The target is the acid stress chaperone HdeA from Chitinibacteraceae.

Target sequence: MPRSALISALLLASLSLSLNARAETDPWANYDKVLKTLPKDAAATLDRGVSCNHFSGEINGDNSAADKQTFREMKKLKCGTVDQDIASVKNKYKNNKAVVNAIQVYYEN

Starting minibinder sequence: QVVFSPETEDFLERMERALKNNGEEAVIAAQMAGKQWARRLETAEEREAAVERLVRALREYAGVSDQ

Structure prediction before any mutation:
Amino acid sequence: MPRSALISALLLASLSLSLNARAETDPWANYDKVLKTLPKDAAATLDRGVSCNHFSGEINGDNSAADKQTFREMKKLKCGTVDQDIASVKNKYKNNKAVVNAIQVYYEN
Amino acid sequence: QVVFSPETEDFLERMERALKNNGEEAVIAAQMAGKQWARRLETAEEREAAVERLVRALREYAGVSDQ
Repeated sequence: MPRSALISALLLASLSLSLNARAETDPWANYDKVLKTLPKDAAATLDRGVSCNHFSGEINGDNSAADKQTFREMKKLKCGTVDQDIASVKNKYKNNKAVVNAIQVYYEN
Repeated sequence: QVVFSPETEDFLERMERALKNNGEEAVIAAQMAGKQWARRLETAEEREAAVERLVRALREYAGVSDQ
């Protein structure tokens, strides 16, 4: 094996480690897995709140069919009460670090 | 006087249009999106100004019958 091939392999390995470190800081990559670790009611309420936040950010304000559909989805999710429901879940599970942390990371961020 | 970034101005204009065009239907959406966006703003003055601007847009929609 020539020495230049060995040096190239070491450089590629070190670059890969740097990229992996940055890529592994995205908490949304674990969202589905985290939901599965929570009590059913906490997971459902958190996912509802996350969906409400997502839909609220998609509104363009142009009265398009897409905007109207977004408003309908937010009504179905009862986004008007989701803050209260999140607060209730947070209080019910105040001693459950997984629930409190998930709400903080994914809803309150 | 608060000066918003172009991204924040675009966001506020989208919410103002939503309130103007859809009124009550857009209120919950504007409140949620506004709170999310306000968390991204650097100062309390910016956050308060953005909220006040959205509240003014809602009042202008409700007050259309007053004008």

Every structure and every effect on binding described here was predicted by computation, and none was measured.

## Variant 1: lysine 35 to leucine

Lys35, on the binder's second helix, formed a salt bridge with the target's Asp83. Changing it to leucine was predicted to be harmless, leaving binding about the same, and the starting design was kept. Leu35 made no lasting contact with the target. The lysine's salt bridge apparently added little, as is common for charge pairs that compete with water.

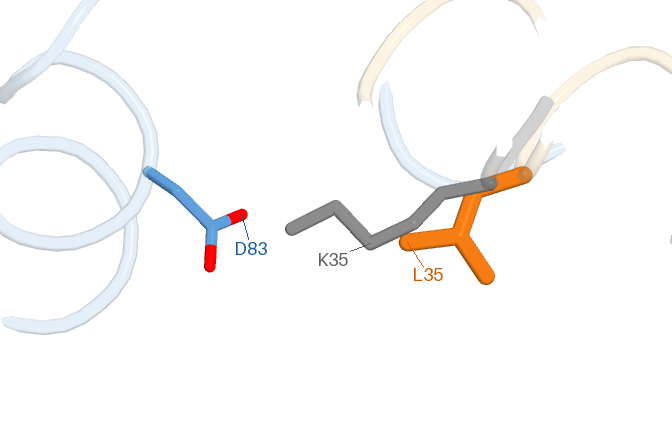
Lysine 35 to leucine near Asp83, with the old side chain in gray, the new one in orange and the target's residues in blue. Each close-up shows one of several predicted models, with close polar atoms joined by dashes; the text counts only contacts that most of the models share.

## Variant 2: alanine 26 to glutamine

Ala26, also on the binder's second helix, rested against the target's Phe71. With glutamine there, the variant was predicted to bind worse. The complex could not be modelled with confidence, so the new contacts were unknown. A longer, polar side chain may have fitted poorly where a methyl group had met the aromatic ring.

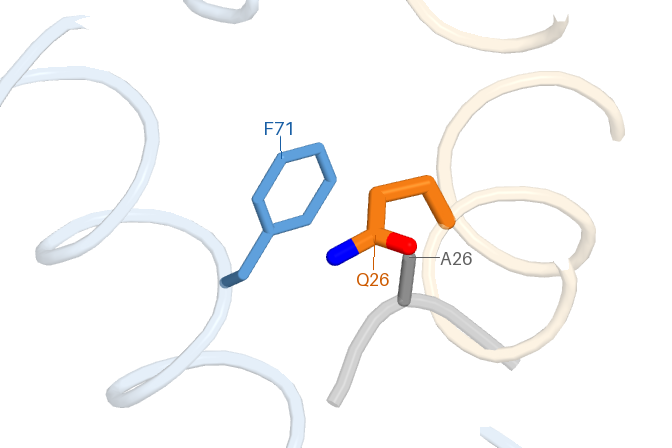
Alanine 26 to glutamine, beside the target's Phe71.

## Variant 3: methionine 32 to serine

In the middle of the same helix, Met32 lay against the target's Cys52. The serine variant scored below the starting design. Ser32 touched the target's Cys79 and hydrogen bonded to its backbone, and the binder shifted. Its Gln36 reached the target's Tyr107 and its Arg39 paired with Asp83, while its Ile28 left Gly80. The new polar contacts probably could not make up for the loss of a large nonpolar side chain.

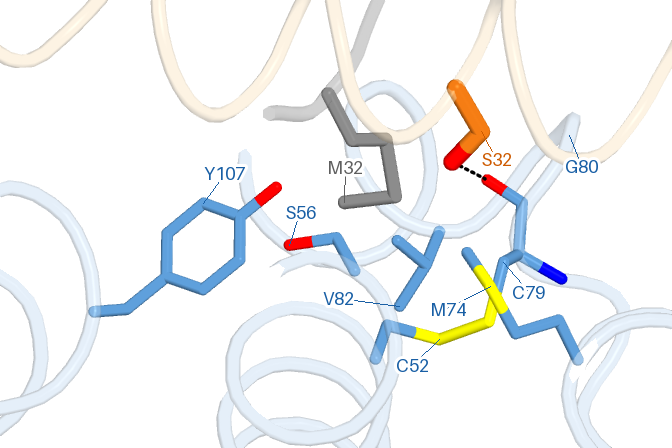
Methionine 32 to serine, among target residues including Cys52, Met74, Cys79 and Tyr107.

## Variant 4: arginine 14 to tryptophan

From the binder's first helix, Arg14 reached a target loop, hydrogen bonding to the backbone of Ile59 and leaning on Asn60. The predicted effect of tryptophan was strongly negative. No reliable binding arrangement emerged. A rigid, bulky ring was probably a poor substitute for a flexible side chain that carries hydrogen bond donors at its tip.

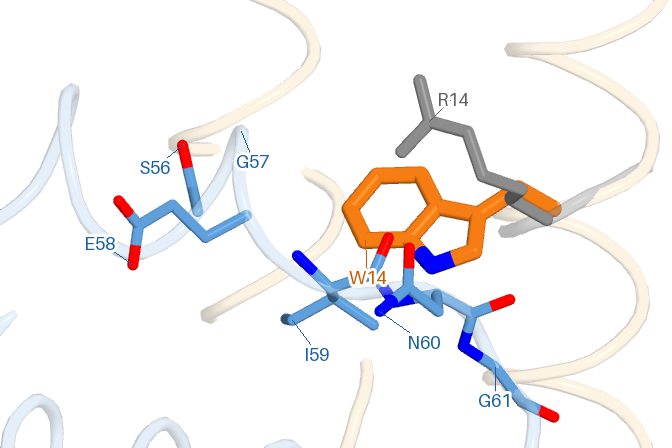
Arginine 14 to tryptophan near the target's Ile59, Asn60 and Gly61, with the variant laid onto the earlier design's pose.

## Variant 5: alanine 26 to methionine

Methionine was the next replacement for the binder's Ala26, the neighbour of the target's Phe71. This variant was predicted to bind more weakly than the starting design, and its placement on the target was uncertain. Since polar glutamine and nonpolar methionine had both fared poorly, the likelier problem was their size.

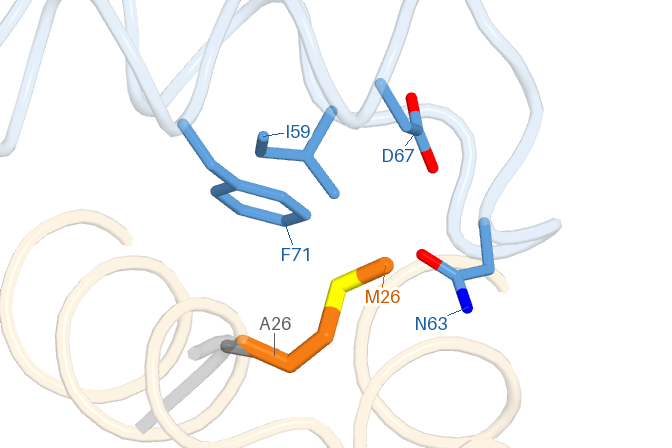
Alanine 26 to methionine, with the target's Ile59, Asn63, Asp67 and Phe71.

## Variant 6: alanine 29 to isoleucine

Nearly a helical turn further along, the binder's Ala29 touched the target's Met74. Isoleucine was predicted to be harmful here. Ile29 reached the target's Ile59 and Phe71 as well as Met74, but the binder's Ile28 lost its contact with Cys79. The branched side chain may have propped the helix away from the surface, gaining local contacts at the expense of the overall fit.

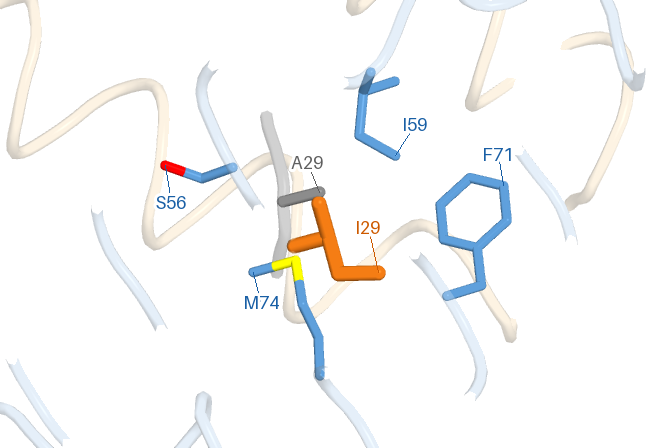
Alanine 29 to isoleucine, facing the target's Ser56, Ile59, Phe71 and Met74.

## Variant 7: alanine 33 to leucine

Ala33, on the same face of the binder's second helix, sat against the target's Ser56. With leucine in its place, the design was predicted to bind worse. Leu33 touched both Ser56 and Gly57. Elsewhere, the binder's Met32 met the target's Tyr107, and its Arg39 hydrogen bonded to the backbone of Glu108. These gains did not explain the result, though the surface at Ser56 may have offered no hollow for a leucine.

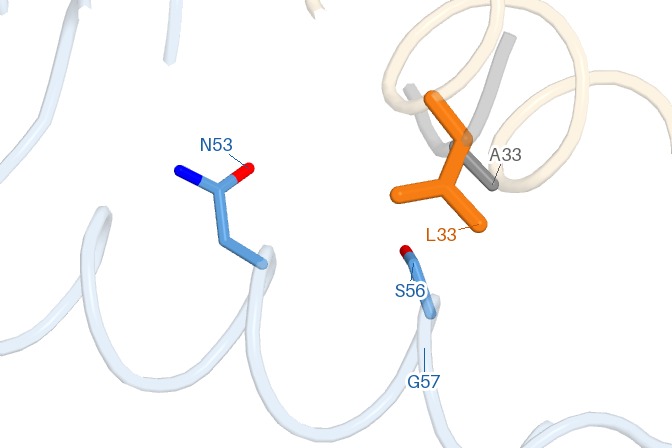
Alanine 33 to leucine, opposite the target's Asn53, Ser56 and Gly57.

## Variant 8: lysine 35 to arginine

The binder's Lys35, salt-bridged to the target's Asp83, was exchanged for arginine, which has the same charge. The variant was predicted to bind more tightly and became the best design so far. Arg35 kept the salt bridge and added a hydrogen bond to the target's Tyr107, which the binder's Met32 now also touched. Arginine's broad guanidinium group can engage two partners at once, which may explain its advantage over both lysine and leucine.

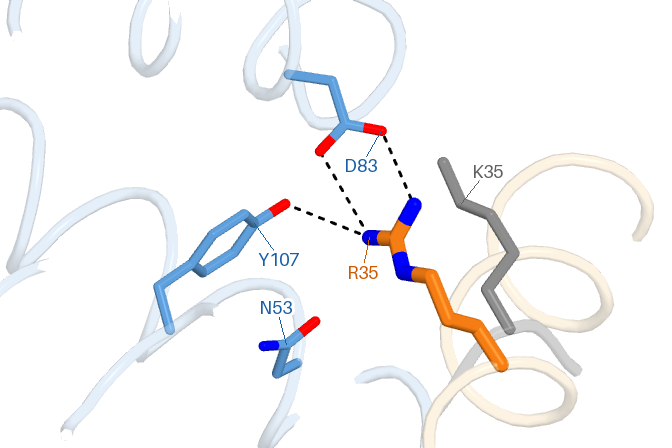
Lysine 35 to arginine, with the target's Asn53, Asp83 and Tyr107.

## Variant 9: alanine 33 to lysine

In the design carrying Arg35, the binder's Ala33 lay against the target's Ser56 and hydrogen bonded to it through the backbone. A change to lysine scored far below that design. The modelled complex was too uncertain to yield new contacts. A backbone hydrogen bond implies a close approach, which probably left little room for a long, charged side chain.

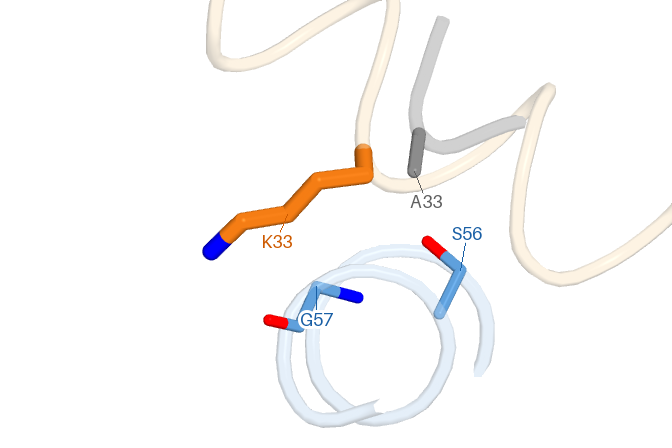
Alanine 33 to lysine near the target's Ser56 and Gly57, with the variant laid onto the earlier design's pose.

## Variant 10: alanine 18 to tyrosine

Ala18, on the binder's first helix, only grazed the target's Ile59 and Gly61. The tyrosine variant was predicted to bind much worse, and it had no well-defined position on the target. The alanine's light contact did not necessarily signal spare room, and the large ring may have crowded the target loop.

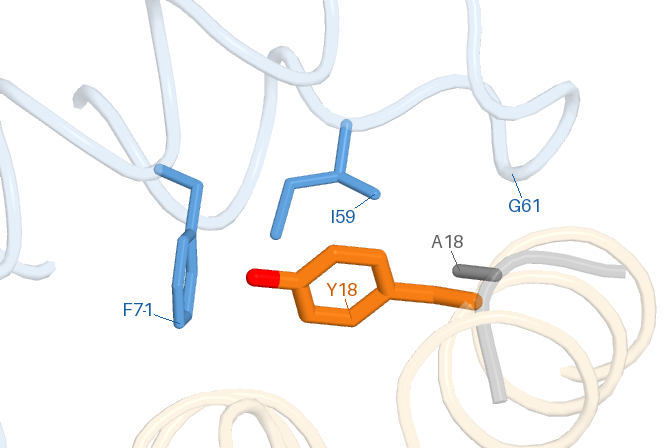
Alanine 18 to tyrosine, near the target's Ile59, Gly61 and Phe71.

## Variant 11: valine 55 to glutamate

Val55, on the binder's third helix, had no persistent contact with the target. The predicted effect of glutamate was positive, and the change joined Arg35 in the best design so far. Glu55 did not engage the target either. The binder's Asn21 gained a contact with the target's Asn63, while its Glu25 left Phe71 and its Ala33 lost the backbone hydrogen bond to Ser56. These shifts did not account for the gain. Glutamate favors helices more than valine does, so an indirect effect on the binder's fold was possible.

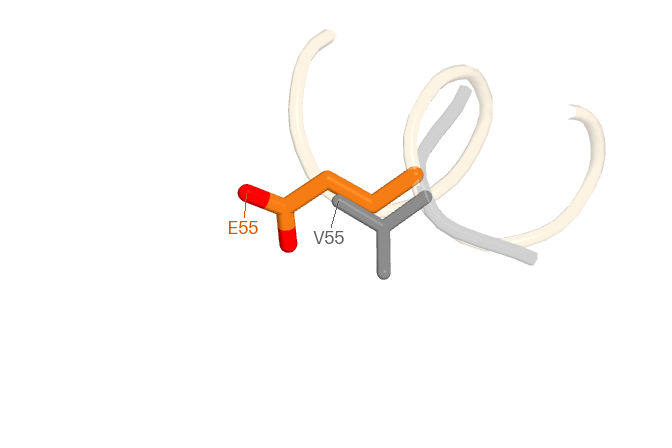
Valine 55 to glutamate, with no target residue close enough to be drawn.

## Variant 12: arginine 14 to lysine

The binder's Arg14 still hydrogen bonded to the backbone of the target's Ile59 and touched Asn60. With lysine, the variant was predicted to bind more weakly than the best design so far. Lys14 stayed against Asn60 but made no hydrogen bond to Ile59. Positive charge alone seemed insufficient, suggesting that arginine's reach and bonding geometry mattered.

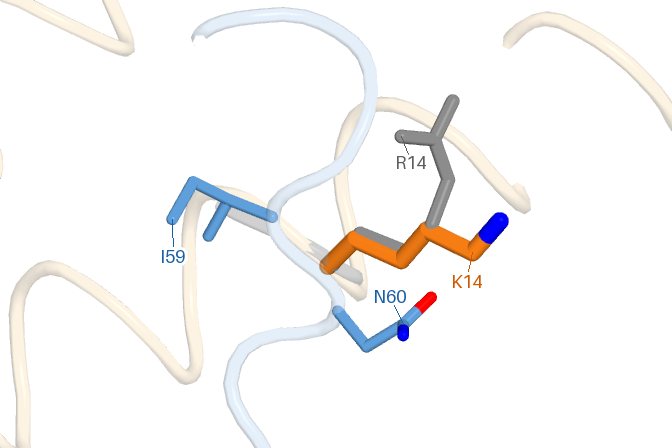
Arginine 14 to lysine beside the target's Ile59 and Asn60, with the old binder laid onto the new pose.

## Variant 13: alanine 29 to isoleucine, with Arg35 and Glu55

In the best design so far, the binder's Ala29 was nestled against the target's Ser56, Ile59 and Met74. Isoleucine, tried again in this setting, was predicted to be very harmful. Ile29 kept those neighbours and added Phe71, but the binder moved, and its Asn22 formed a hydrogen bond to the target's Asn63. The displacement suggested that alanine already filled the available space.

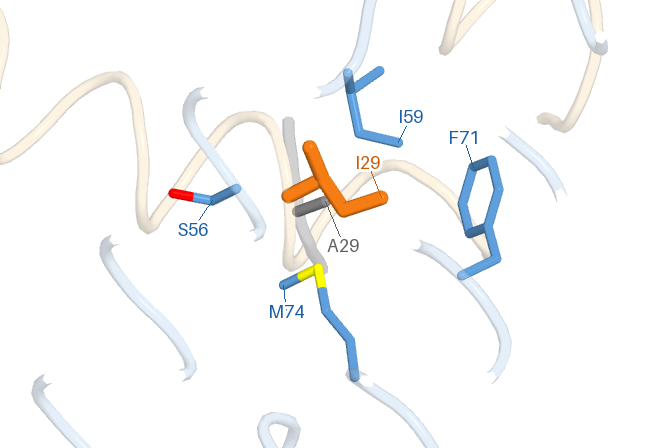
Alanine 29 to isoleucine among the target's Ser56, Ile59, Phe71 and Met74, with the old binder laid onto the new pose.

## Variant 14: arginine 14 to isoleucine

Isoleucine next replaced the binder's Arg14, which bonded to the backbone of the target's Ile59 and rested on Asn60. The variant scored below the best design so far. Ile14 touched both residues, but its hydrocarbon side chain could donate no hydrogen bond. Together with the lysine and tryptophan results, this suggested that simple contact with the loop could not replace arginine's bond.

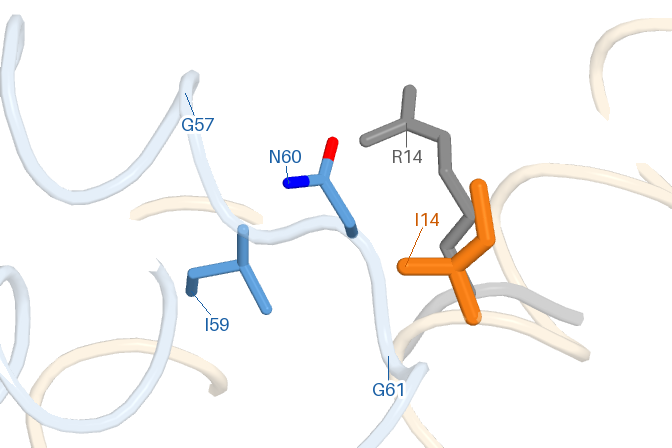
Arginine 14 to isoleucine, with the target's Gly57, Ile59, Asn60 and Gly61.

## Variant 15: isoleucine 28 to valine

Ile28, on the binder's second helix, lay on Cys79 and Gly80 in another target loop. Shortening it to valine left predicted binding essentially unchanged, and the change was not carried forward. Val28 touched the same residues, so isoleucine's extra carbon probably contributed little.

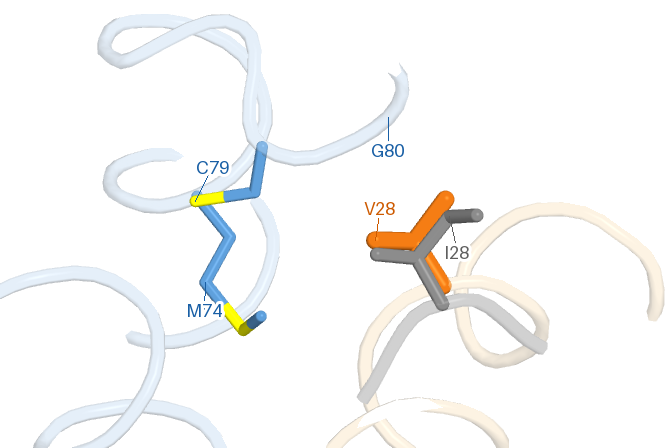
Isoleucine 28 to valine, against the target's Met74, Cys79 and Gly80.

## Variant 16: alanine 33 to threonine

The binder's Ala33, still against the target's Ser56, was changed to the modestly larger threonine. This variant was predicted to bind far more weakly. Thr33 remained on Ser56, while the binder's Glu25 regained the target's Phe71 and its Met32 reached Val82. The contacts gave no clear reason for so large a drop. Threonine branches close to the backbone, which may have suited neither the helix nor this close approach.

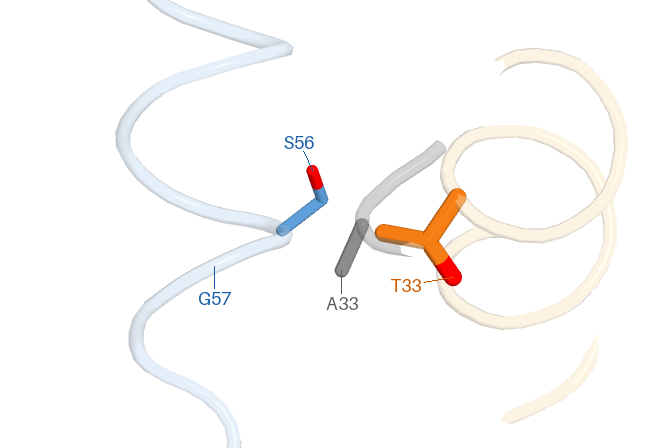
Alanine 33 to threonine, facing the target's Ser56 and Gly57.

## Variant 17: arginine 35 to aspartate

The binder's Arg35 held a salt bridge to the target's Asp83 and a hydrogen bond to Tyr107. Reversing its charge with aspartate had a negative predicted effect. Asp35 kept no stable contact with the target, although the binder's Met32 gained Met74 and its Arg39 hydrogen bonded to the backbone of Tyr107. Losing both of arginine's interactions was the likely cause, perhaps compounded by repulsion from Asp83.

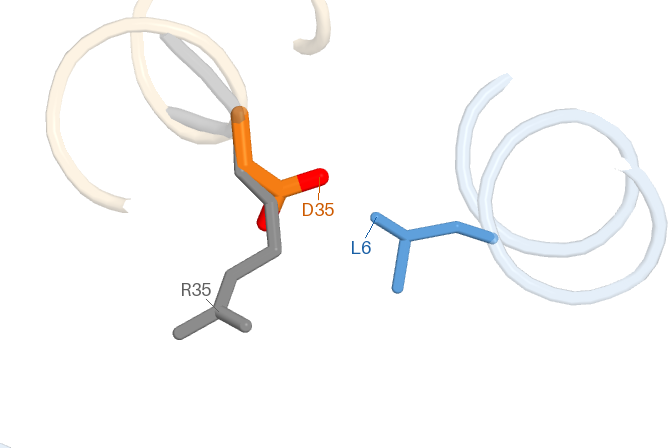
Arginine 35 to aspartate, with the target's Leu6 drawn and the old binder laid onto the new pose.

## Variant 18: methionine 32 to phenylalanine

The binder's Met32 now touched the target's Cys52 and Tyr107. With phenylalanine, the variant was predicted to bind better and took over as the best design so far. Phe32 kept both contacts and extended to Asn53, Ser56, Met74, Cys79 and Val82. Around it, the binder's Ala18 gained the target's Phe71, and its Ile28 traded Gly80 for Lys75. Its Ala33 left Ser56, and its Arg35 lost the hydrogen bond to Tyr107. The ring probably filled a largely nonpolar pocket more completely than methionine, consistent with the poor showing of the small serine.

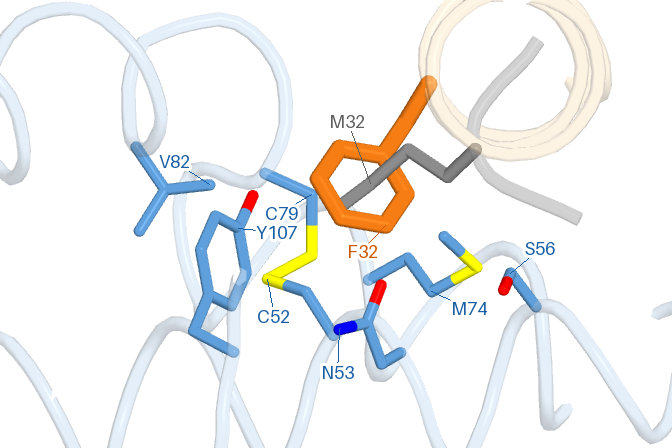
Methionine 32 to phenylalanine, surrounded by the target's Cys52, Asn53, Ser56, Met74, Cys79, Val82 and Tyr107.

## The final design

The best design overall combined lysine 35 to arginine, valine 55 to glutamate and methionine 32 to phenylalanine. It was predicted to bind far better than the starting design, and its interface was modelled with confidence.

Final sequence: QVVFSPETEDFLERMERALKNNGEEAVIAAQFAGRQWARRLETAEEREAAVERLERALREYAGVSDQ

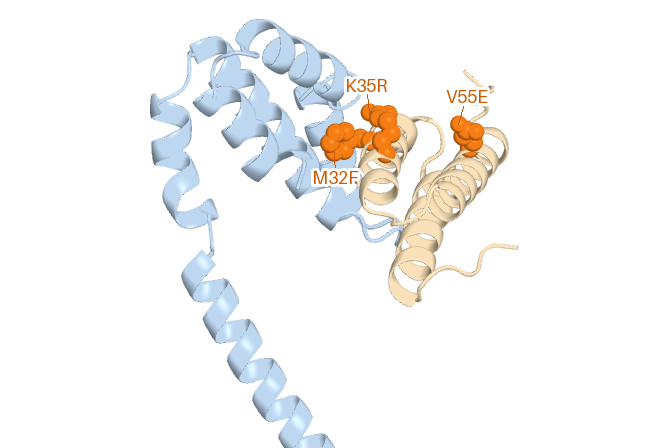
The whole final complex, with the target in pale blue, the binder in pale orange and the side chains that differ from the start as orange spheres.

## What the predictions favored

On the binder's second helix, the predictions favored an aromatic side chain at position 32, in the pocket lined by the target's Cys52, Met74, Cys79, Val82 and Tyr107. Beside it, they favored arginine over lysine, leucine or aspartate at 35, facing the target's Asp83. In the final model, the binder's Arg39 also paired with Asp83, and its Gln36 hydrogen bonded to Asp83 and Tyr107. Position 28 accepted either isoleucine or valine.

On the first helix, the predictions favored arginine at 14 for its hydrogen bond to the backbone of the target's Ile59. The binder's Arg17 and Asn21 bonded to the backbone of the same loop, although neither was varied. Away from the interface, glutamate was preferred to valine at 55, for reasons that remained unclear.

The clearest thing to avoid was added bulk at the binder's alanines 18, 26, 29 and 33, which lay near the target's Phe71, Met74 and Ser56. Every larger residue tried there was predicted to weaken binding, even when it made more contacts. The predictions favored a large side chain where the target offered a pocket, and small ones where the two proteins already lay close.